The target was a response regulator from Desulfovibrionaceae with a CheY-like receiver domain and a winged-helix DNA-binding domain, and its sequence here may cover only one domain: MLRALIVDDDPINTRFLVEILTPYAICDTAGNGHAGLEAFRRALTVGPPYDLILLDVMMPGLDGHRALEGMRHLEHVQGVPSSDAAKVIMISALDDPRTMYRAFFQGQAMSFLPKPFSSETVLQELRKFDLIDSAQ

The starting design was a 66-residue minibinder: QLIKLSPEEKKAKFKEIKEKIRMLANEHRKKYGPGSPLPEEVENWFIKELSKFMTPKEILEALRNL

Computed backbone of the complex, before any changes:
Amino acid sequence: MLRALIVDDDPINTRFLVEILTPYAICDTAGNGHAGLEAFRRALTVGPPYDLILLDVMMPGLDGHRALEGMRHLEHVQGVPSSDAAKVIMISALDDPRTMYRAFFQGQAMSFLPKPFSSETVLQELRKFDLIDSAQ
Amino acid sequence: QLIKLSPEEKKAKFKEIKEKIRMLANEHRKKYGPGSPLPEEVENWFIKELSKFMTPKEILEALRNL
């Protein structure tokens, strides 16, 4: 069973994502980038680490790109090999090439999910990356 | 003005540019660590090169299939 962290400042989105993921993951939520980074740091140092991060880009204060940079830095200083790094799906209403470039090439995100999302689009991304079983 | 390429040519050229960025990003992370931002010039180059033959919508669709 996956351990997932959902970071989004909209409680409607976090509740919806928890409902979708609960059959497949034990979910923690954070309402801002600082709280998300702190939860990630705690899990990495005390355990168990998160397998999957769903991370909103646009948040007040520490945004999703900066939070992800912090998570990657923490993995580096803790000696986590890239093969064991948390799998990150960035979520954003900002659907432009610079946002996606930052997610994929700077943050090493696994995937990008545009808002608005549905249960179908979320589950399709999880299946695409073999995080949950295909229909078998 | 957009350079007109076939869908297959766009895919091949996108893949070539993507691989260049992956190589640069890997070298940067090796030198400065994961989480270190790539130089802004690299981002600007990437967007500029793709914009020669792809619309913003086409770029977004291509990036979603990474």

The site centered on a target helix carrying nonpolar and aromatic residues (Pro97, Met100, Tyr101, Phe104 and Phe105) alongside the positively charged Arg98 and Arg102. A loop with Asp95 and Asp96 lay at one end, and Gln106, Gln108 and His76 lay toward the other. The binder met this surface with three helices and a long loop. Every structure, and every gain, loss or lack of change described here, was estimated by computation rather than measured.

The first step put tryptophan in place of the binder's Leu66, and predicted binding was weaker. This terminal leucine had rested against the target's Phe104 and Phe105. The larger indole may have fitted poorly beside those rings, but the variant could not be placed reliably on the target.

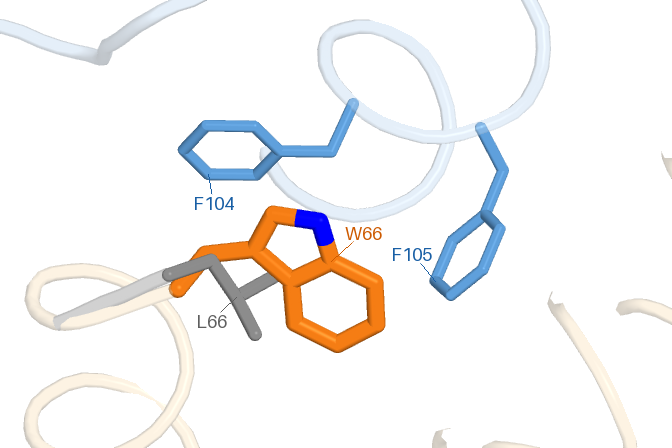
Tryptophan (orange) in place of Leu66 (gray), with the target's Phe104 and Phe105 in blue. Dashes in these pictures mark polar contacts in a single prediction; the text counts only contacts that most of the models share.

Tryptophan in place of Lys18, asparagine in place of Gly33 and threonine in place of Leu38 were together expected to hurt. Lys18, in the first helix, had lain against the target's Phe105, while the two loop residues only grazed the site. With no dependable model of the new complex, the cause remained open.

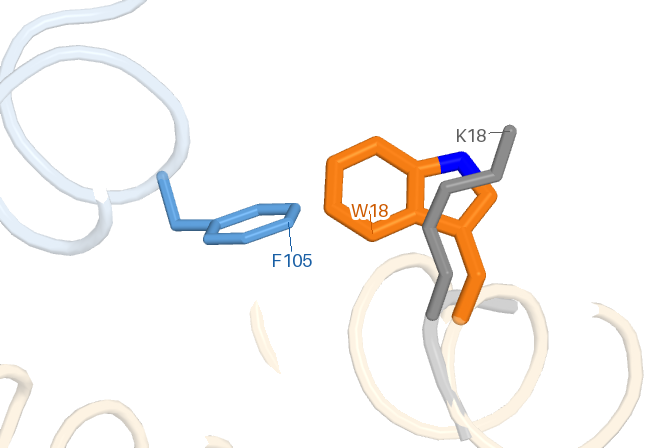
Tryptophan in place of Lys18, overlaid on the earlier pose beside the target's Phe105.

The next step combined phenylalanine in place of Ile21, leucine in place of Pro34 and glutamine in place of Ile47, giving weaker predicted binding. Ile21 had met the target's Tyr101 and Phe105, Pro34 its His76, and Ile47 its Pro97 and Arg98. Crowding, a looser loop or lost nonpolar surface could each have contributed, though the variant's placement was uncertain.

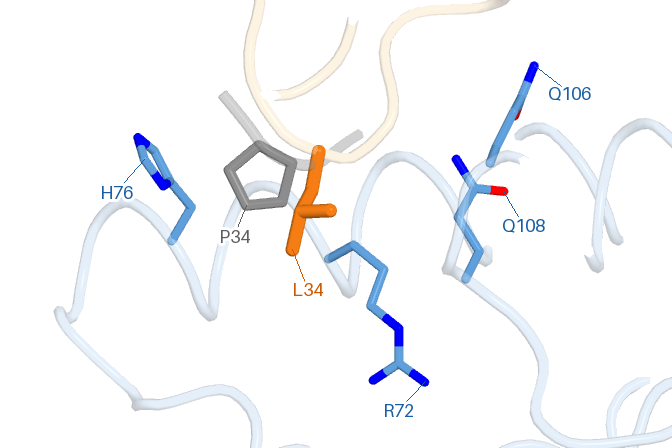
Leucine in place of Pro34, with the target's Arg72, His76, Gln106 and Gln108.

With arginine in place of Glu43, isoleucine in place of Phe46 and valine in place of Leu60, predicted binding was weaker. Glu43 had formed salt bridges with the target's Arg98 and Arg102, so charge repulsion was plausible. The other edits shrank side chains that had covered the target's Tyr101 and Phe105 and the patch around its Met100. No clear binding arrangement emerged to distinguish these effects.

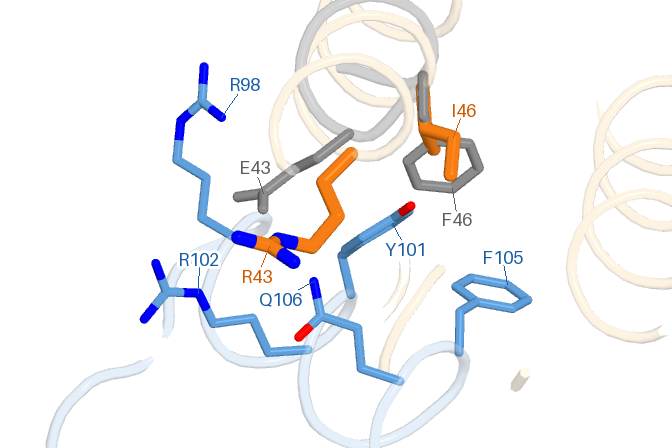
Arginine in place of Glu43 and isoleucine in place of Phe46, overlaid on the earlier pose with the target's Arg98, Tyr101, Arg102 and Phe105.

Glutamate in place of Arg64, in the third helix, was expected to hurt. The arginine had paired with the target's Asp95 and leaned on its Met100. Although the new geometry was unresolved, the edit probably traded a salt bridge for repulsion between carboxylates.

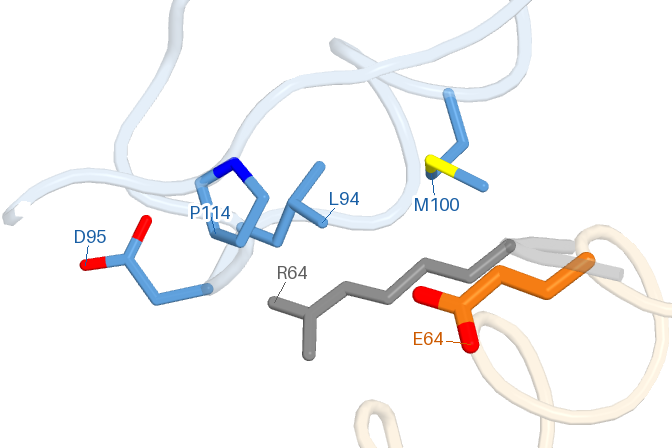
Glutamate in place of Arg64, with the target's Leu94, Asp95, Met100 and Pro114.

Glutamine in place of Pro34, phenylalanine in place of Leu38 and leucine in place of Glu43 weakened predicted binding. Leucine could not replace the salt bridges to the target's arginines, but the loop edits near its His76 and Phe105 may also have mattered. The variant had no trustworthy placement, and the starting design remained the running best.

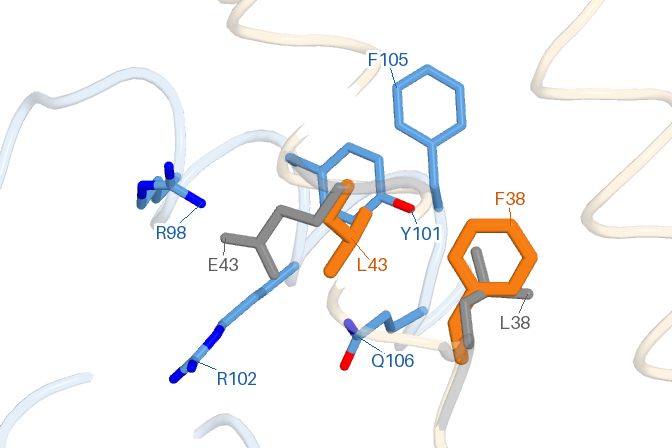
Leucine in place of Glu43 and phenylalanine in place of Leu38, overlaid on the earlier pose with the target's Arg98, Tyr101, Arg102 and Phe105.

Tyrosine in place of Val42, in the second helix, made predicted binding much stronger. Both side chains only brushed the target's Tyr101. Elsewhere, the binder's Glu43 settled against the target's Arg102, while Leu60 lost contact with the target's Pro97. The ring may have acted indirectly by adjusting the binder's own packing, but the contacts did not explain so large a gain. This variant became the running best.

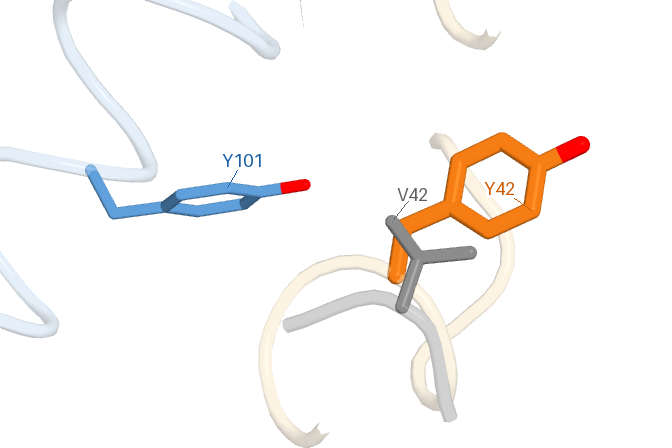
Tyrosine in place of Val42, with the target's Tyr101.

Threonine in place of Arg29 was expected to hurt greatly. From the first helix, the arginine had hydrogen-bonded to the target's Phe105 backbone and to its Gln108. Threonine kept no lasting contact, presumably because it was too short to span the gap, and Glu43 also lost its packing against the target's Arg102.

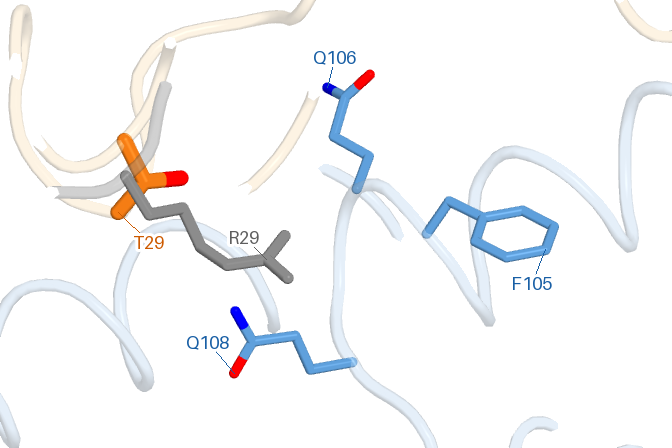
Threonine in place of Arg29, with the target's Phe105, Gln106 and Gln108.

The following step put isoleucine in place of Leu60, and predicted binding was stronger. Isoleucine kept the contacts with the target's Asp95, Asp96 and Met100 and also reached its Pro97, which the binder's Leu63 ceased to touch. Since the two side chains are equal in size, branching nearer the backbone probably suited this surface better. The edit was carried forward.

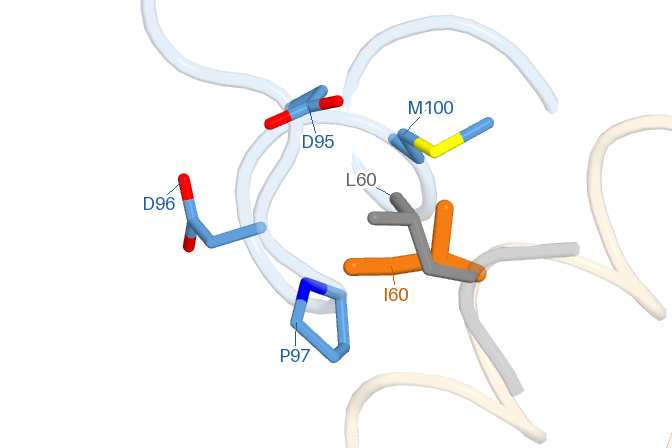
Isoleucine in place of Leu60, with the target's Asp95, Asp96, Pro97 and Met100.

With tyrosine in place of Ile47, predicted binding was much weaker. The tyrosine hydrogen-bonded to the target's Pro97 backbone and met its Tyr101, but gave up isoleucine's contact with Arg98. One helical turn away, the binder's Glu43 lost its packing against both target arginines and its salt bridge to Arg102. The new hydrogen bond apparently could not repay the disturbance to this charged cluster.

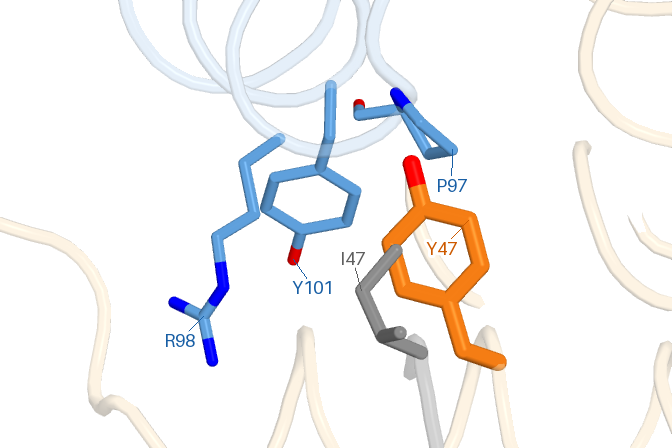
Tyrosine in place of Ile47, with the target's Pro97, Arg98 and Tyr101.

Isoleucine in place of Arg22, lysine in place of Pro37 and aspartate in place of Glu43 were jointly expected to hurt severely. Position 22 still touched the target's Phe105, and position 37 stayed peripheral. Aspartate kept the salt bridge to the target's Arg98 but lost the one to Arg102. Its shorter reach was a likely cause, although this step did not isolate it.

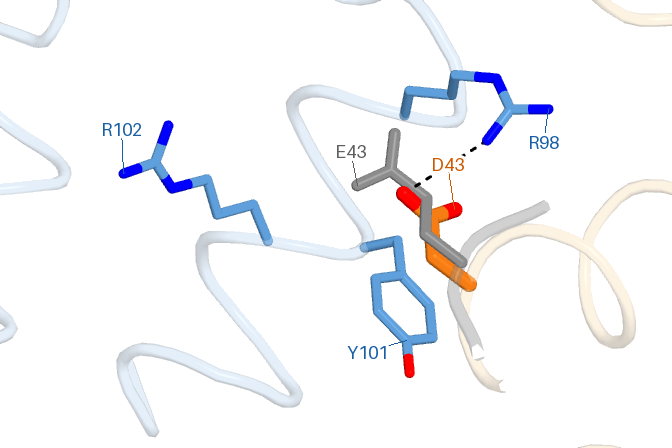
Aspartate in place of Glu43, with the target's Arg98, Tyr101 and Arg102.

Glutamate in place of Leu63 left predicted binding far weaker. Leucine had rested on the target's Met100, and glutamate touched both Met100 and Phe104. A carboxylate pays heavily for shedding water against nonpolar neighbors, which probably outweighed the added contact. Glu43 again lost its packing against the target's Arg102.

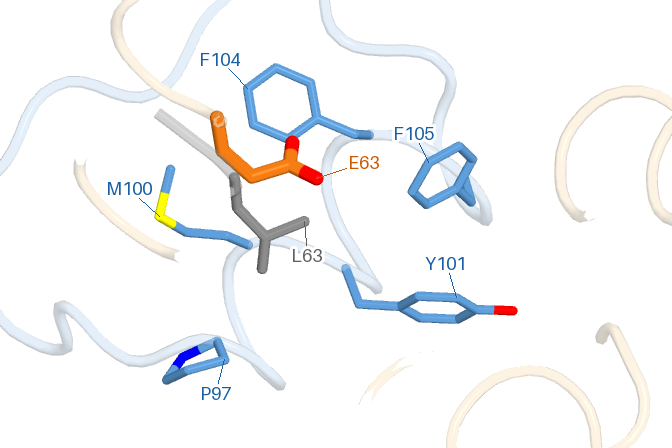
Glutamate in place of Leu63, with target residues including Met100 and Phe104.

Glutamate in place of Arg22, tyrosine in place of Trp45 and arginine in place of Pro56 were together expected to help. Position 22 stayed against the target's Phe105 despite its reversed charge, and neither residue at 45 made a persistent target contact. Where proline had only skimmed the target's Pro97, Arg56 lay against both Asp96 and Pro97. A longer, positive side chain may have suited that acidic loop, but the credit could not be divided. All three edits entered the running best.

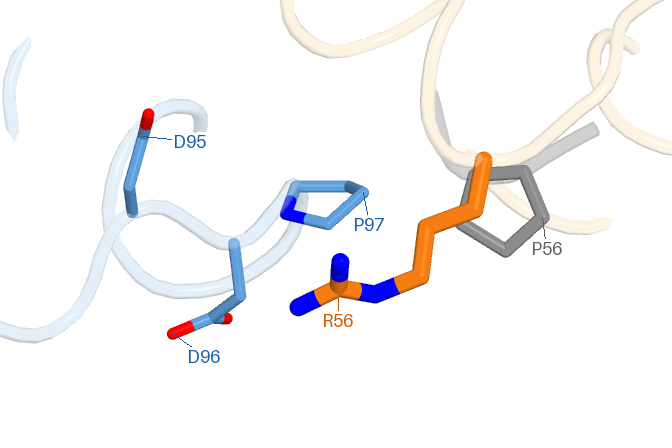
Arginine in place of Pro56, with the target's Asp95, Asp96 and Pro97.

With glutamine in place of Gly33, predicted binding was weaker. A glancing contact with the target's His76 gave way to an equally faint one with His73, which explained little. The loop may have depended on glycine's backbone freedom.

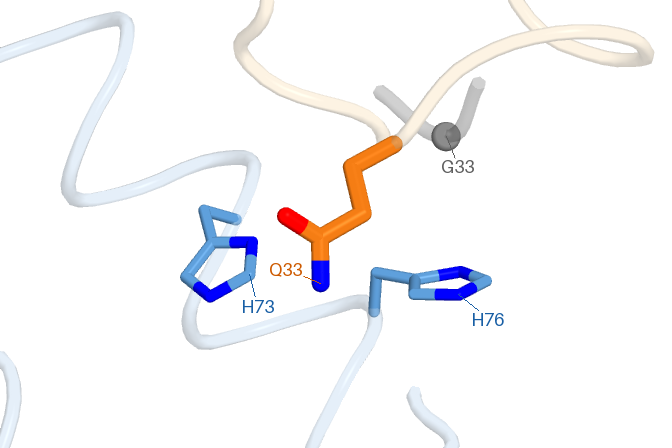
Glutamine in place of Gly33, with the target's His73 and His76.

Valine in place of Phe46 was expected to hurt substantially. The phenyl ring had spanned the target's Tyr101 and Phe105, whereas valine reached only Tyr101. The binder's Leu38 also lost its contact with Phe105 and its backbone hydrogen bond to the target's Gln106. The ring thus seemed both to cover the aromatic patch and to support the adjoining loop.

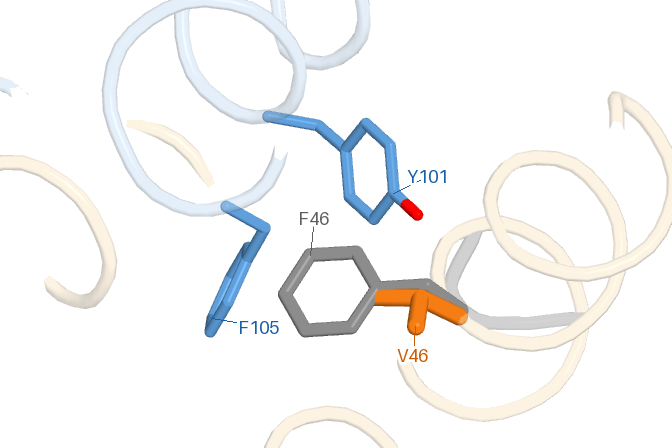
Valine in place of Phe46, with the target's Tyr101 and Phe105.

Asparagine in place of Gly35, isoleucine in place of Leu38 and phenylalanine in place of Leu63 gave weaker predicted binding. Asn35 gained a hydrogen bond to the target's His73, Ile38 kept the backbone bond to its Gln106, and Phe63 spread beyond its Met100 onto Tyr101, Phe104 and Phe105. These richer contacts did not account for the loss, which may have reflected loop strain or crowding.

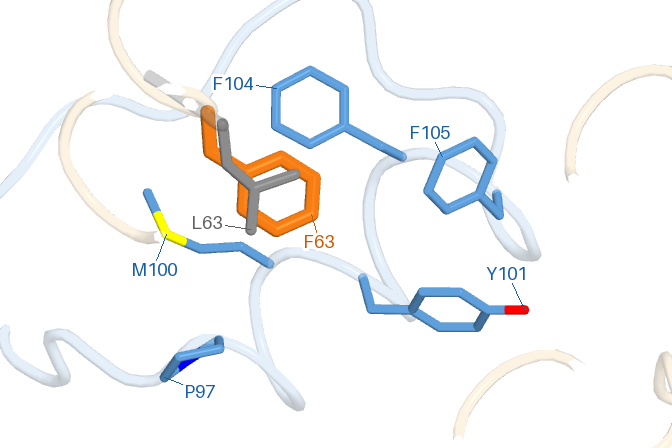
Phenylalanine in place of Leu63, with the target's Pro97, Met100, Tyr101, Phe104 and Phe105.

The best design overall carried Glu22, Tyr42, Tyr45, Arg56 and Ile60. Its interface was modelled with confidence, and its predicted binding was much stronger than that of the starting design: QLIKLSPEEKKAKFKEIKEKIEMLANEHRKKYGPGSPLPEEYENYFIKELSKFMTRKEIIEALRNL

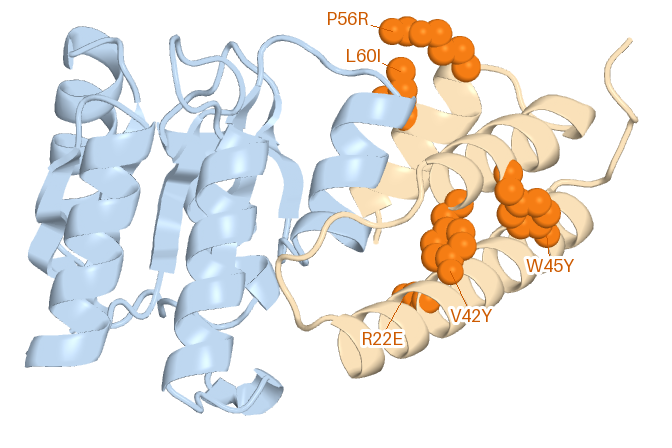
The final complex, with the target pale blue, the binder pale orange and the side chains that differ from the start as orange spheres.

Taken together, the predictions favored a fitted nonpolar center with long polar side chains around it. The binder's aromatic Phe46, with Ile21 and Leu38, covered the target's Tyr101 and Phe105. Medium-sized aliphatic residues at binder positions 47, 60, 63 and 66 covered the target's Pro97, Met100 and Phe104, with isoleucine preferred over leucine at 60. Around this center, the favored residues were Glu43 to reach both target arginines, Arg29 to reach the target's Phe105 backbone, and Arg64 to pair with its Asp95. Tyr42 was strongly favored despite little direct contact, while Arg56 had support only alongside Glu22 and Tyr45.

The predictions disfavored shortening Arg29 or Phe46, placing an acid at 63 or 64, introducing a bulky ring at 47 or 66, and replacing Gly33. Every combination that altered Glu43 also fared worse. Added contacts alone were a poor guide, particularly when they came at the expense of an existing salt bridge or set a charge against nonpolar surface.